The target was the B5 domain of the phenylalanine--tRNA ligase beta subunit from Shouchella clausii.

Target sequence: RSERVIALDLDKMNERIGTNLSIMEVAALMRRLQFPCEKVGSDLHVTVPHRRGDITIPEDLYEEVARLYGYDELPS

Starting antibody Fv: VH: EVTLKESGPALVKPTQTLTLTCTFSGFSSSTSGISAGWIRQPPGKALEWLANIYYDDEKEYNPSLKNRLTISKDTSKNQVVLTMTNMDPVDTATYYCARLQGILLAVWGQGTMVTVSS VL: DIQMTQSPSSLSASVGDRVTITCLASEDIQDVLAWYQQKPGKAPKLLIYAADRLQSGVPSRFSGSGSGTDYTLTISSLQPEDFATYYCQQYSDAALTFGGGTKVEIK

Predicted starting complex, target first:
Amino acid sequence: RSERVIALDLDKMNERIGTNLSIMEVAALMRRLQFPCEKVGSDLHVTVPHRRGDITIPEDLYEEVARLYGYDELPS
Amino acid sequence: EVTLKESGPALVKPTQTLTLTCTFSGFSSSTSGISAGWIRQPPGKALEWLANIYYDDEKEYNPSLKNRLTISKDTSKNQVVLTMTNMDPVDTATYYCARLQGILLAVWGQGTMVTVSS
Amino acid sequence: DIQMTQSPSSLSASVGDRVTITCLASEDIQDVLAWYQQKPGKAPKLLIYAADRLQSGVPSRFSGSGSGTDYTLTISSLQPEDFATYYCQQYSDAALTFGGGTKVEIK
Repeated sequence: RSERVIALDLDKMNERIGTNLSIMEVAALMRRLQFPCEKVGSDLHVTVPHRRGDITIPEDLYEEVARLYGYDELPS
Repeated sequence: EVTLKESGPALVKPTQTLTLTCTFSGFSSSTSGISAGWIRQPPGKALEWLANIYYDDEKEYNPSLKNRLTISKDTSKNQVVLTMTNMDPVDTATYYCARLQGILLAVWGQGTMVTVSS
Repeated sequence: DIQMTQSPSSLSASVGDRVTITCLASEDIQDVLAWYQQKPGKAPKLLIYAADRLQSGVPSRFSGSGSGTDYTLTISSLQPEDFATYYCQQYSDAALTFGGGTKVEIK
């Protein structure tokens, strides 16, 4: 039962999943997932609760954002 | 492209339950990832958000209407369903469904007018 | 709930004019704000998201600005097809709320 803090690089996420989200939009998405988060400079530090042991690296967070955004709305 | 169409009764009597269906089309893949919301607009008045349902079946409701609303989805039919109980003439409005991109109401259906009258 | 106060409620302007619509939030919404255009008898259309980001396919004469509680939609050169009602909407809080709308009429 460990919680994990993952630093989310906004530019890398947007590039990887083909979105143009602001840091505060991503923070709002994290609140929807009930993941506490804090803006640290240009990054978002996301605390992932132990119930989500499947989320371990930033790319796992990118996938959660992509699911919320809608896969059919993203560039192929 | 993904399109949305609302369907339901044009006329409802006071106290009855309204059921509205939003049908999504233009998908090339599974619809289990649908996130959608419902919004209404009384004639000549501002927009009012009602409810959202997300791809993972989590739901959010307008707090002032929460006791009257139920949102659900039927992924086998590419549909999102809104039920609103105890309808009153003040609930007369155009009802829209919209596709969420994250938490943003990005693409809207054309709307369906519902009149509540005896 | 976060209240959104939109002004003016209506305005008239000439083709080519610069039009400014303001939206005031009851608390800091951290730029998590959208602007919609709604023509008579039609559904709203998303113009701006995240306060200042232009939705794909929206003409560049539309722009958004502001921060904290104060936000602005600007039409740099009003066109005849811009006759519409414009709404701001915050999506910072789970309970989404809209402004009261601004009707833009061309003289």

No experiments stand behind these structures or binding outcomes; all of them are predictions.

The first trial made H:G102Y in CDR-H3 (H: and L: mark the antibody's heavy and light chains, target residues have no prefix, and each chain is numbered sequentially). The glycine had formed a backbone-to-backbone hydrogen bond with the target's Leu68. By the model, the variant was far less likely to bind than the starting design, which remained the reference, meaning the best design so far. No reliable bound arrangement emerged. Such a close approach between backbones probably left no room for an aromatic ring.

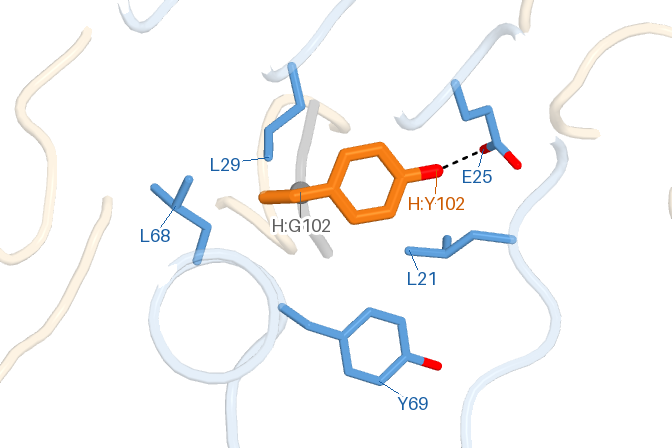
H:G102Y with the old side chain in gray, the new one in orange, and target residues Leu21, Glu25, Leu29, Leu68 and Tyr69 in blue. The close-ups each come from a single predicted structure, whose polar contacts are dashed; a bond that most other predictions lack is treated as absent in the text.

Trial 2, H:E58D, shortened a CDR-H2 acid that had rested against Arg32. The score was essentially unchanged, and the reference stayed. The aspartate formed a salt bridge with Arg32, but H:Asp56 already paired with that arginine, so a second partner may have added little.

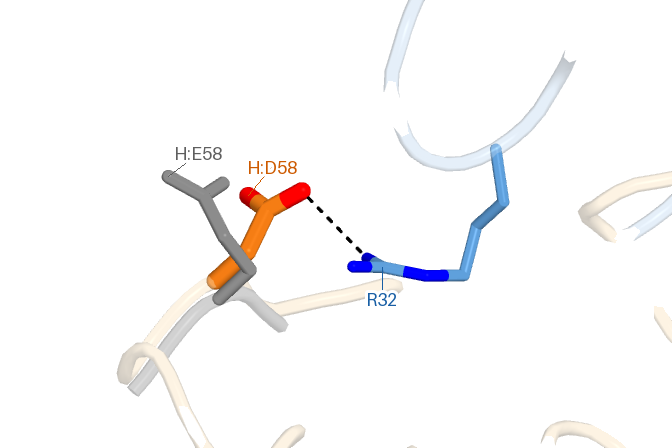
H:E58D beside the target's Arg32.

In trial 3, L:Y49N replaced a framework tyrosine that had hydrogen-bonded to both the backbone and the side chain of Asn20, in a target loop. The model found binding about equally likely, and the mutation was not kept. The asparagine bonded to Glu25 instead, while L:Arg53 settled against Asn20, which suggested a roughly even exchange of contacts.

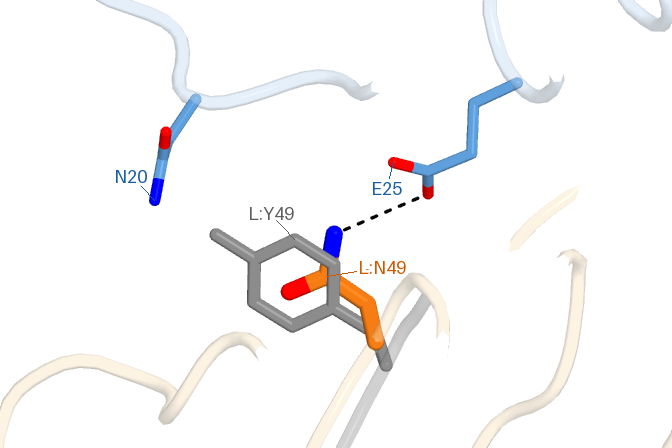
L:Y49N with the target's Asn20 and Glu25.

Trial 4 introduced L:Q30E in CDR-L1, where the glutamine had leaned on Met24. The variant scored level with the reference and was set aside. Glutamate has nearly the same shape and kept that contact, with no apparent benefit from its charge.

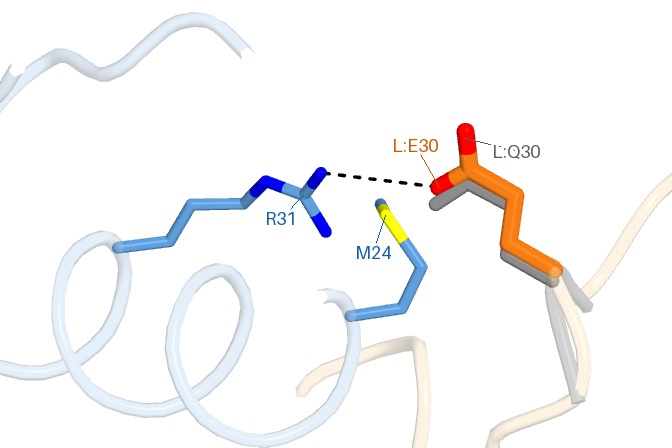
L:Q30E with the target's Met24 and Arg31.

The mutation in trial 5 was H:S35N, at a CDR-H1 serine that had only grazed Leu68. This design was superior by the score and became the reference. The asparagine lay against Leu68 and hydrogen-bonded to the backbone of Arg67. Elsewhere, H:Tyr54 gained contact with Leu68, and L:Arg53 lost its bond to the Asn20 side chain. The longer amide probably spanned a gap to the target helix that serine could not.

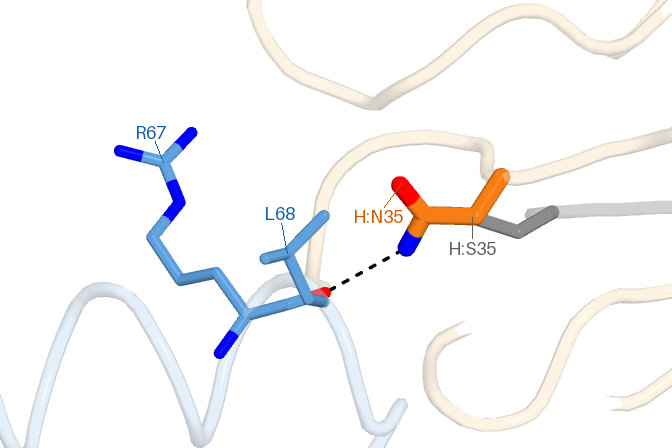
H:S35N beside the target's Arg67 and Leu68.

Trial 6 made H:Y55D in CDR-H2. The tyrosine had hydrogen-bonded to Glu64 and lain across Arg67 and Leu68. Binding became far less likely, by the model, so the tyrosine stayed. The variant could not be placed on the target with confidence. Aspartate presumably gave up the ring's packing while bringing a negative charge near Glu64.

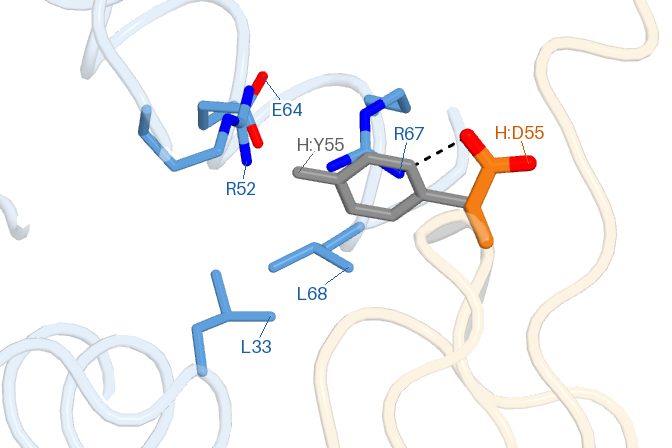
H:Y55D among the target's Leu33, Arg52, Glu64, Arg67 and Leu68.

In trial 7, H:L100V trimmed a CDR-H3 leucine that had brushed Leu68 and Tyr69. The score hardly moved, and the reference stood. Valine still skimmed Leu68, and neighboring H:Gln101 gained a hydrogen bond to the Tyr69 backbone. With so little direct contact, either hydrophobic residue seemed adequate.

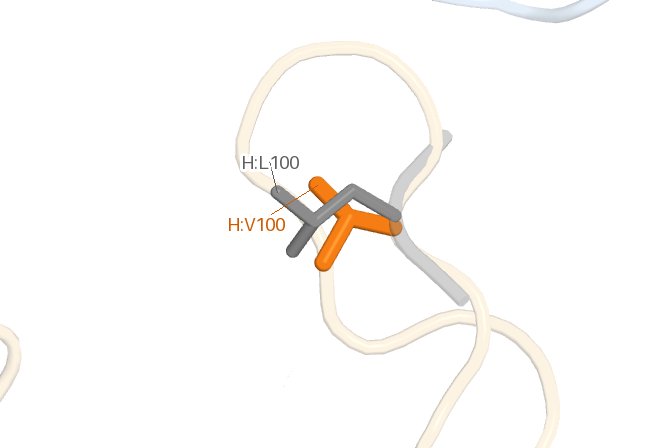
H:L100V, with no target residue near enough to be drawn.

Trial 8 repeated L:Q30E, now alongside H:Asn35, with the glutamine still resting on Met24. The variant was about as likely to bind as the reference, by the model, and was not adopted. Glutamate again held the Met24 contact, suggesting that shape mattered more than charge here.

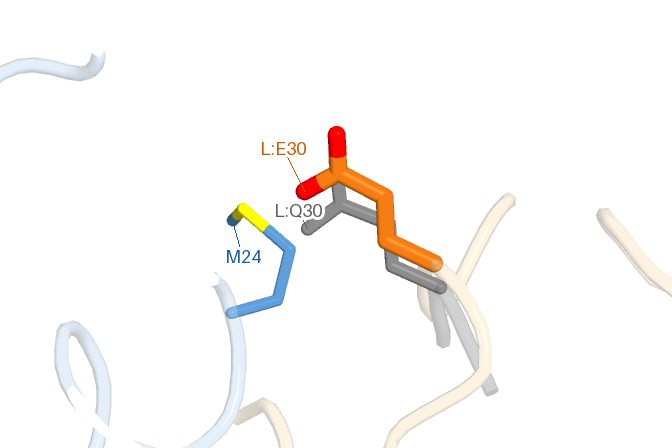
L:Q30E beside the target's Met24.

Trial 9 placed H:Q101K in CDR-H3, where the reference's glutamine had sat against Tyr69. The two designs were comparable by the score, so glutamine was retained. Lysine touched both Tyr69 and Glu73, and L:Arg53 regained its bond to the Asn20 side chain. The lysine made no salt bridge with Glu73, which may be why the added charge brought no advantage.

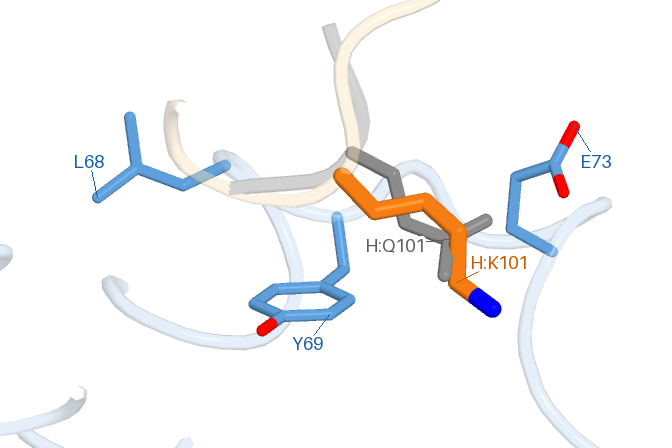
H:Q101K with the target's Leu68, Tyr69 and Glu73.

In trial 10, H:S28D changed a CDR-H1 serine that had made no lasting contact with the target. The modelled likelihood of binding was much the same, and serine stayed. Aspartate found no stable partner either, which probably explained the lack of effect.

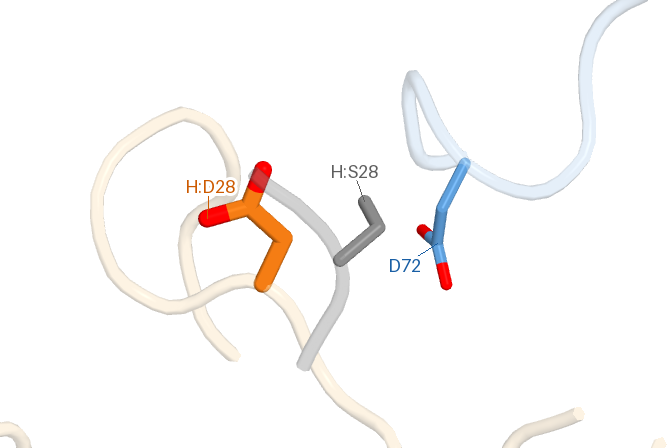
H:S28D shown with the target's Asp72.

Trial 11, L:Q30I, put a branched hydrophobic residue in place of the glutamine that touched Met24. By the score it was far inferior, and it was dropped. Isoleucine still met Met24, and H:Phe27 gained contact with Asp72, so the contacts did not explain the result. Since glutamine and glutamate were both tolerated, the position may have needed a flexible, polar side chain.

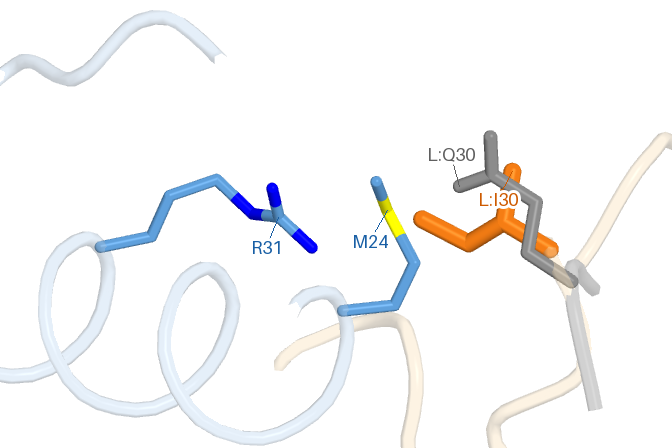
L:Q30I with the target's Met24 and Arg31.

Trial 12 made L:R53Q in CDR-L2. The arginine had hydrogen-bonded to the Asn20 backbone and lain against Ser22. The model judged the variant less likely to bind, leaving the reference in place. Glutamine bonded to the Asn20 side chain but kept neither earlier contact. It probably held this loop less well, with nothing gained elsewhere to compensate.

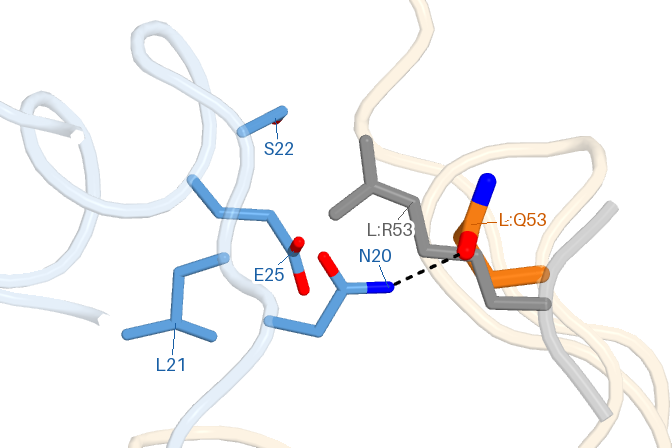
L:R53Q with the target's Asn20, Leu21, Ser22 and Glu25.

In trial 13, L:S92N altered a CDR-L3 serine whose backbone had hydrogen-bonded to Arg31. The result was more likely to bind, by the model, and was carried forward as the reference. Asparagine preserved the backbone bond and added one from its side chain to the same arginine. Its amide oxygen is a good acceptor for arginine, and that second attachment was the likely source of the gain.

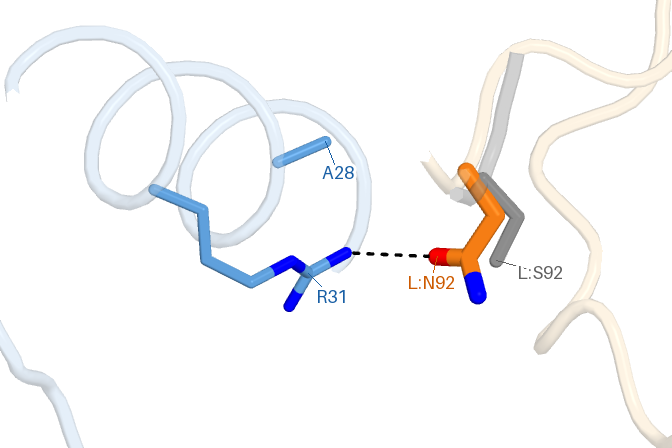
L:S92N beside the target's Ala28 and Arg31.

Trial 14 combined L:Y49R and L:R53M. In the reference, L:Tyr49 had bonded to the Asn20 backbone, while L:Arg53 had bonded to the backbones of Asn20 and Leu21 and touched Ser22. The pair proved superior by the score, and both mutations entered the reference. L:Arg49 kept the Asn20 backbone bond, lay along Glu25 and formed a salt bridge with it, whereas L:Met53 only grazed Asn20 and Glu25. H:Ile103 shifted from Ala28 and Leu29 to Arg32, and L:Val32 lost contact with Glu25. The salt bridge may have outweighed the lost contacts, but this trial alone could not divide the credit.

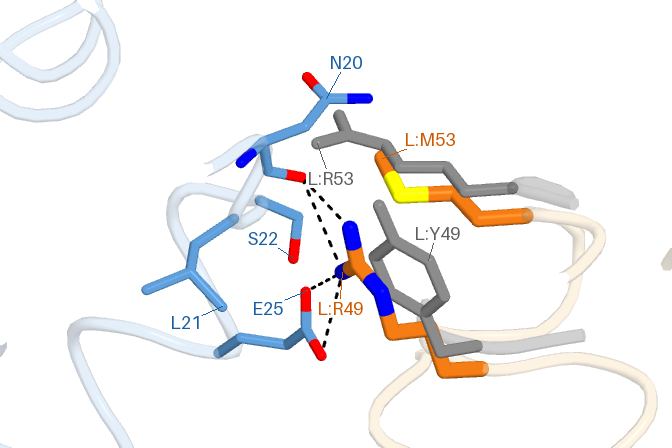
L:Y49R and L:R53M with the target's Asn20, Leu21, Ser22 and Glu25.

Trial 15, L:R49Y, restored the tyrosine while keeping L:Met53, removing the arginine that had linked the Asn20 backbone and Glu25. The model rated this design far less likely to bind, and arginine was retained. The tyrosine made only glancing contact with Asn20 and Glu25. This isolated L:Arg49 as important when methionine occupied L:53. The region seemed to need an arginine at one of the two positions, which would also explain why L:Y49N was tolerated while L:Arg53 was present.

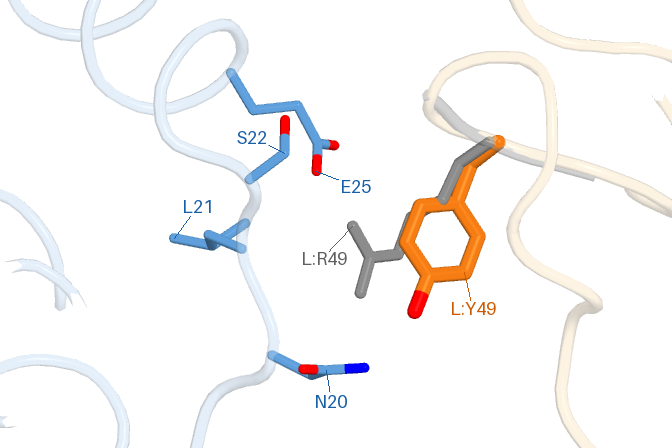
L:R49Y with the target's Asn20, Leu21, Ser22 and Glu25.

In trial 16, H:F27V replaced a CDR-H1 phenylalanine that had rested on Asp72. The variant was superior by the score and became the reference. Valine itself scarcely reached Asp72, but adjacent H:Ser28 now hydrogen-bonded to it through both backbone and side chain, and H:Gln101 gained a bond to Tyr69. Removing the ring probably let the loop offer polar groups, which suit a carboxylate better than a hydrophobic surface does.

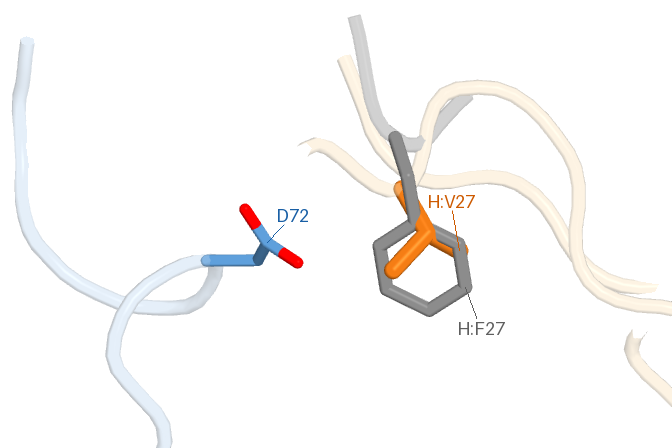
H:F27V beside the target's Asp72.

That design was the best overall, carrying H:F27V, H:S35N, L:Y49R, L:R53M and L:S92N. By the model it was far more likely to bind than the starting design, and its interface was predicted with confidence.

Final antibody Fv: VH: EVTLKESGPALVKPTQTLTLTCTFSGVSSSTSGINAGWIRQPPGKALEWLANIYYDDEKEYNPSLKNRLTISKDTSKNQVVLTMTNMDPVDTATYYCARLQGILLAVWGQGTMVTVSS VL: DIQMTQSPSSLSASVGDRVTITCLASEDIQDVLAWYQQKPGKAPKLLIRAADMLQSGVPSRFSGSGSGTDYTLTISSLQPEDFATYYCQQYNDAALTFGGGTKVEIK

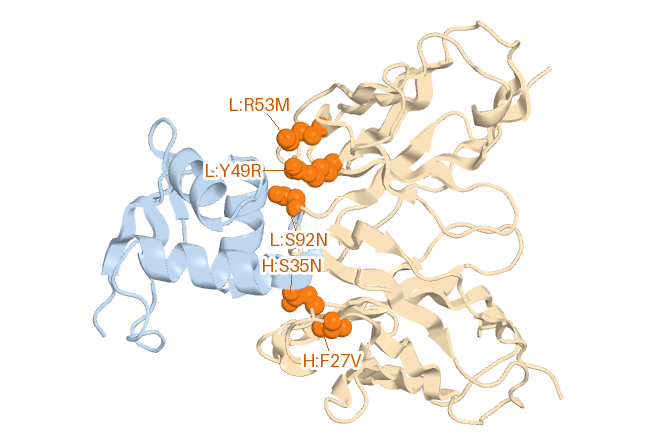
The whole final complex, with the target in pale blue, the binder in pale orange and the side chains that differ from the start as orange spheres.

The predictions favored a heavy chain fitted closely around the target's Leu68. That meant glycine at H:102 for the backbone bond, tyrosine at H:55 to cover Arg67 and Leu68 while bonding to Glu64, and asparagine at H:35 to reach the helix backbone. At Asp72 they preferred a small residue at H:27, with H:Ser28 supplying the hydrogen bonds. H:Arg99 paired with Glu73 and H:Asp56 with Arg32, which H:Tyr54 and H:Ile103 also touched, although none of these four positions was varied.

On the light chain, the predictions favored arginine at L:49 to join Asn20 and Glu25, asparagine at L:92 for Arg31, and glutamine or glutamate at L:30 against Met24. They argued against bulk at H:102, a short acid at H:55, a branched hydrophobic residue at L:30, and giving up L:Arg53 without an arginine at L:49. Added charge alone did little at H:28, H:101 or L:30; each predicted gain came with a new hydrogen bond or salt bridge, though not every such bond brought a gain.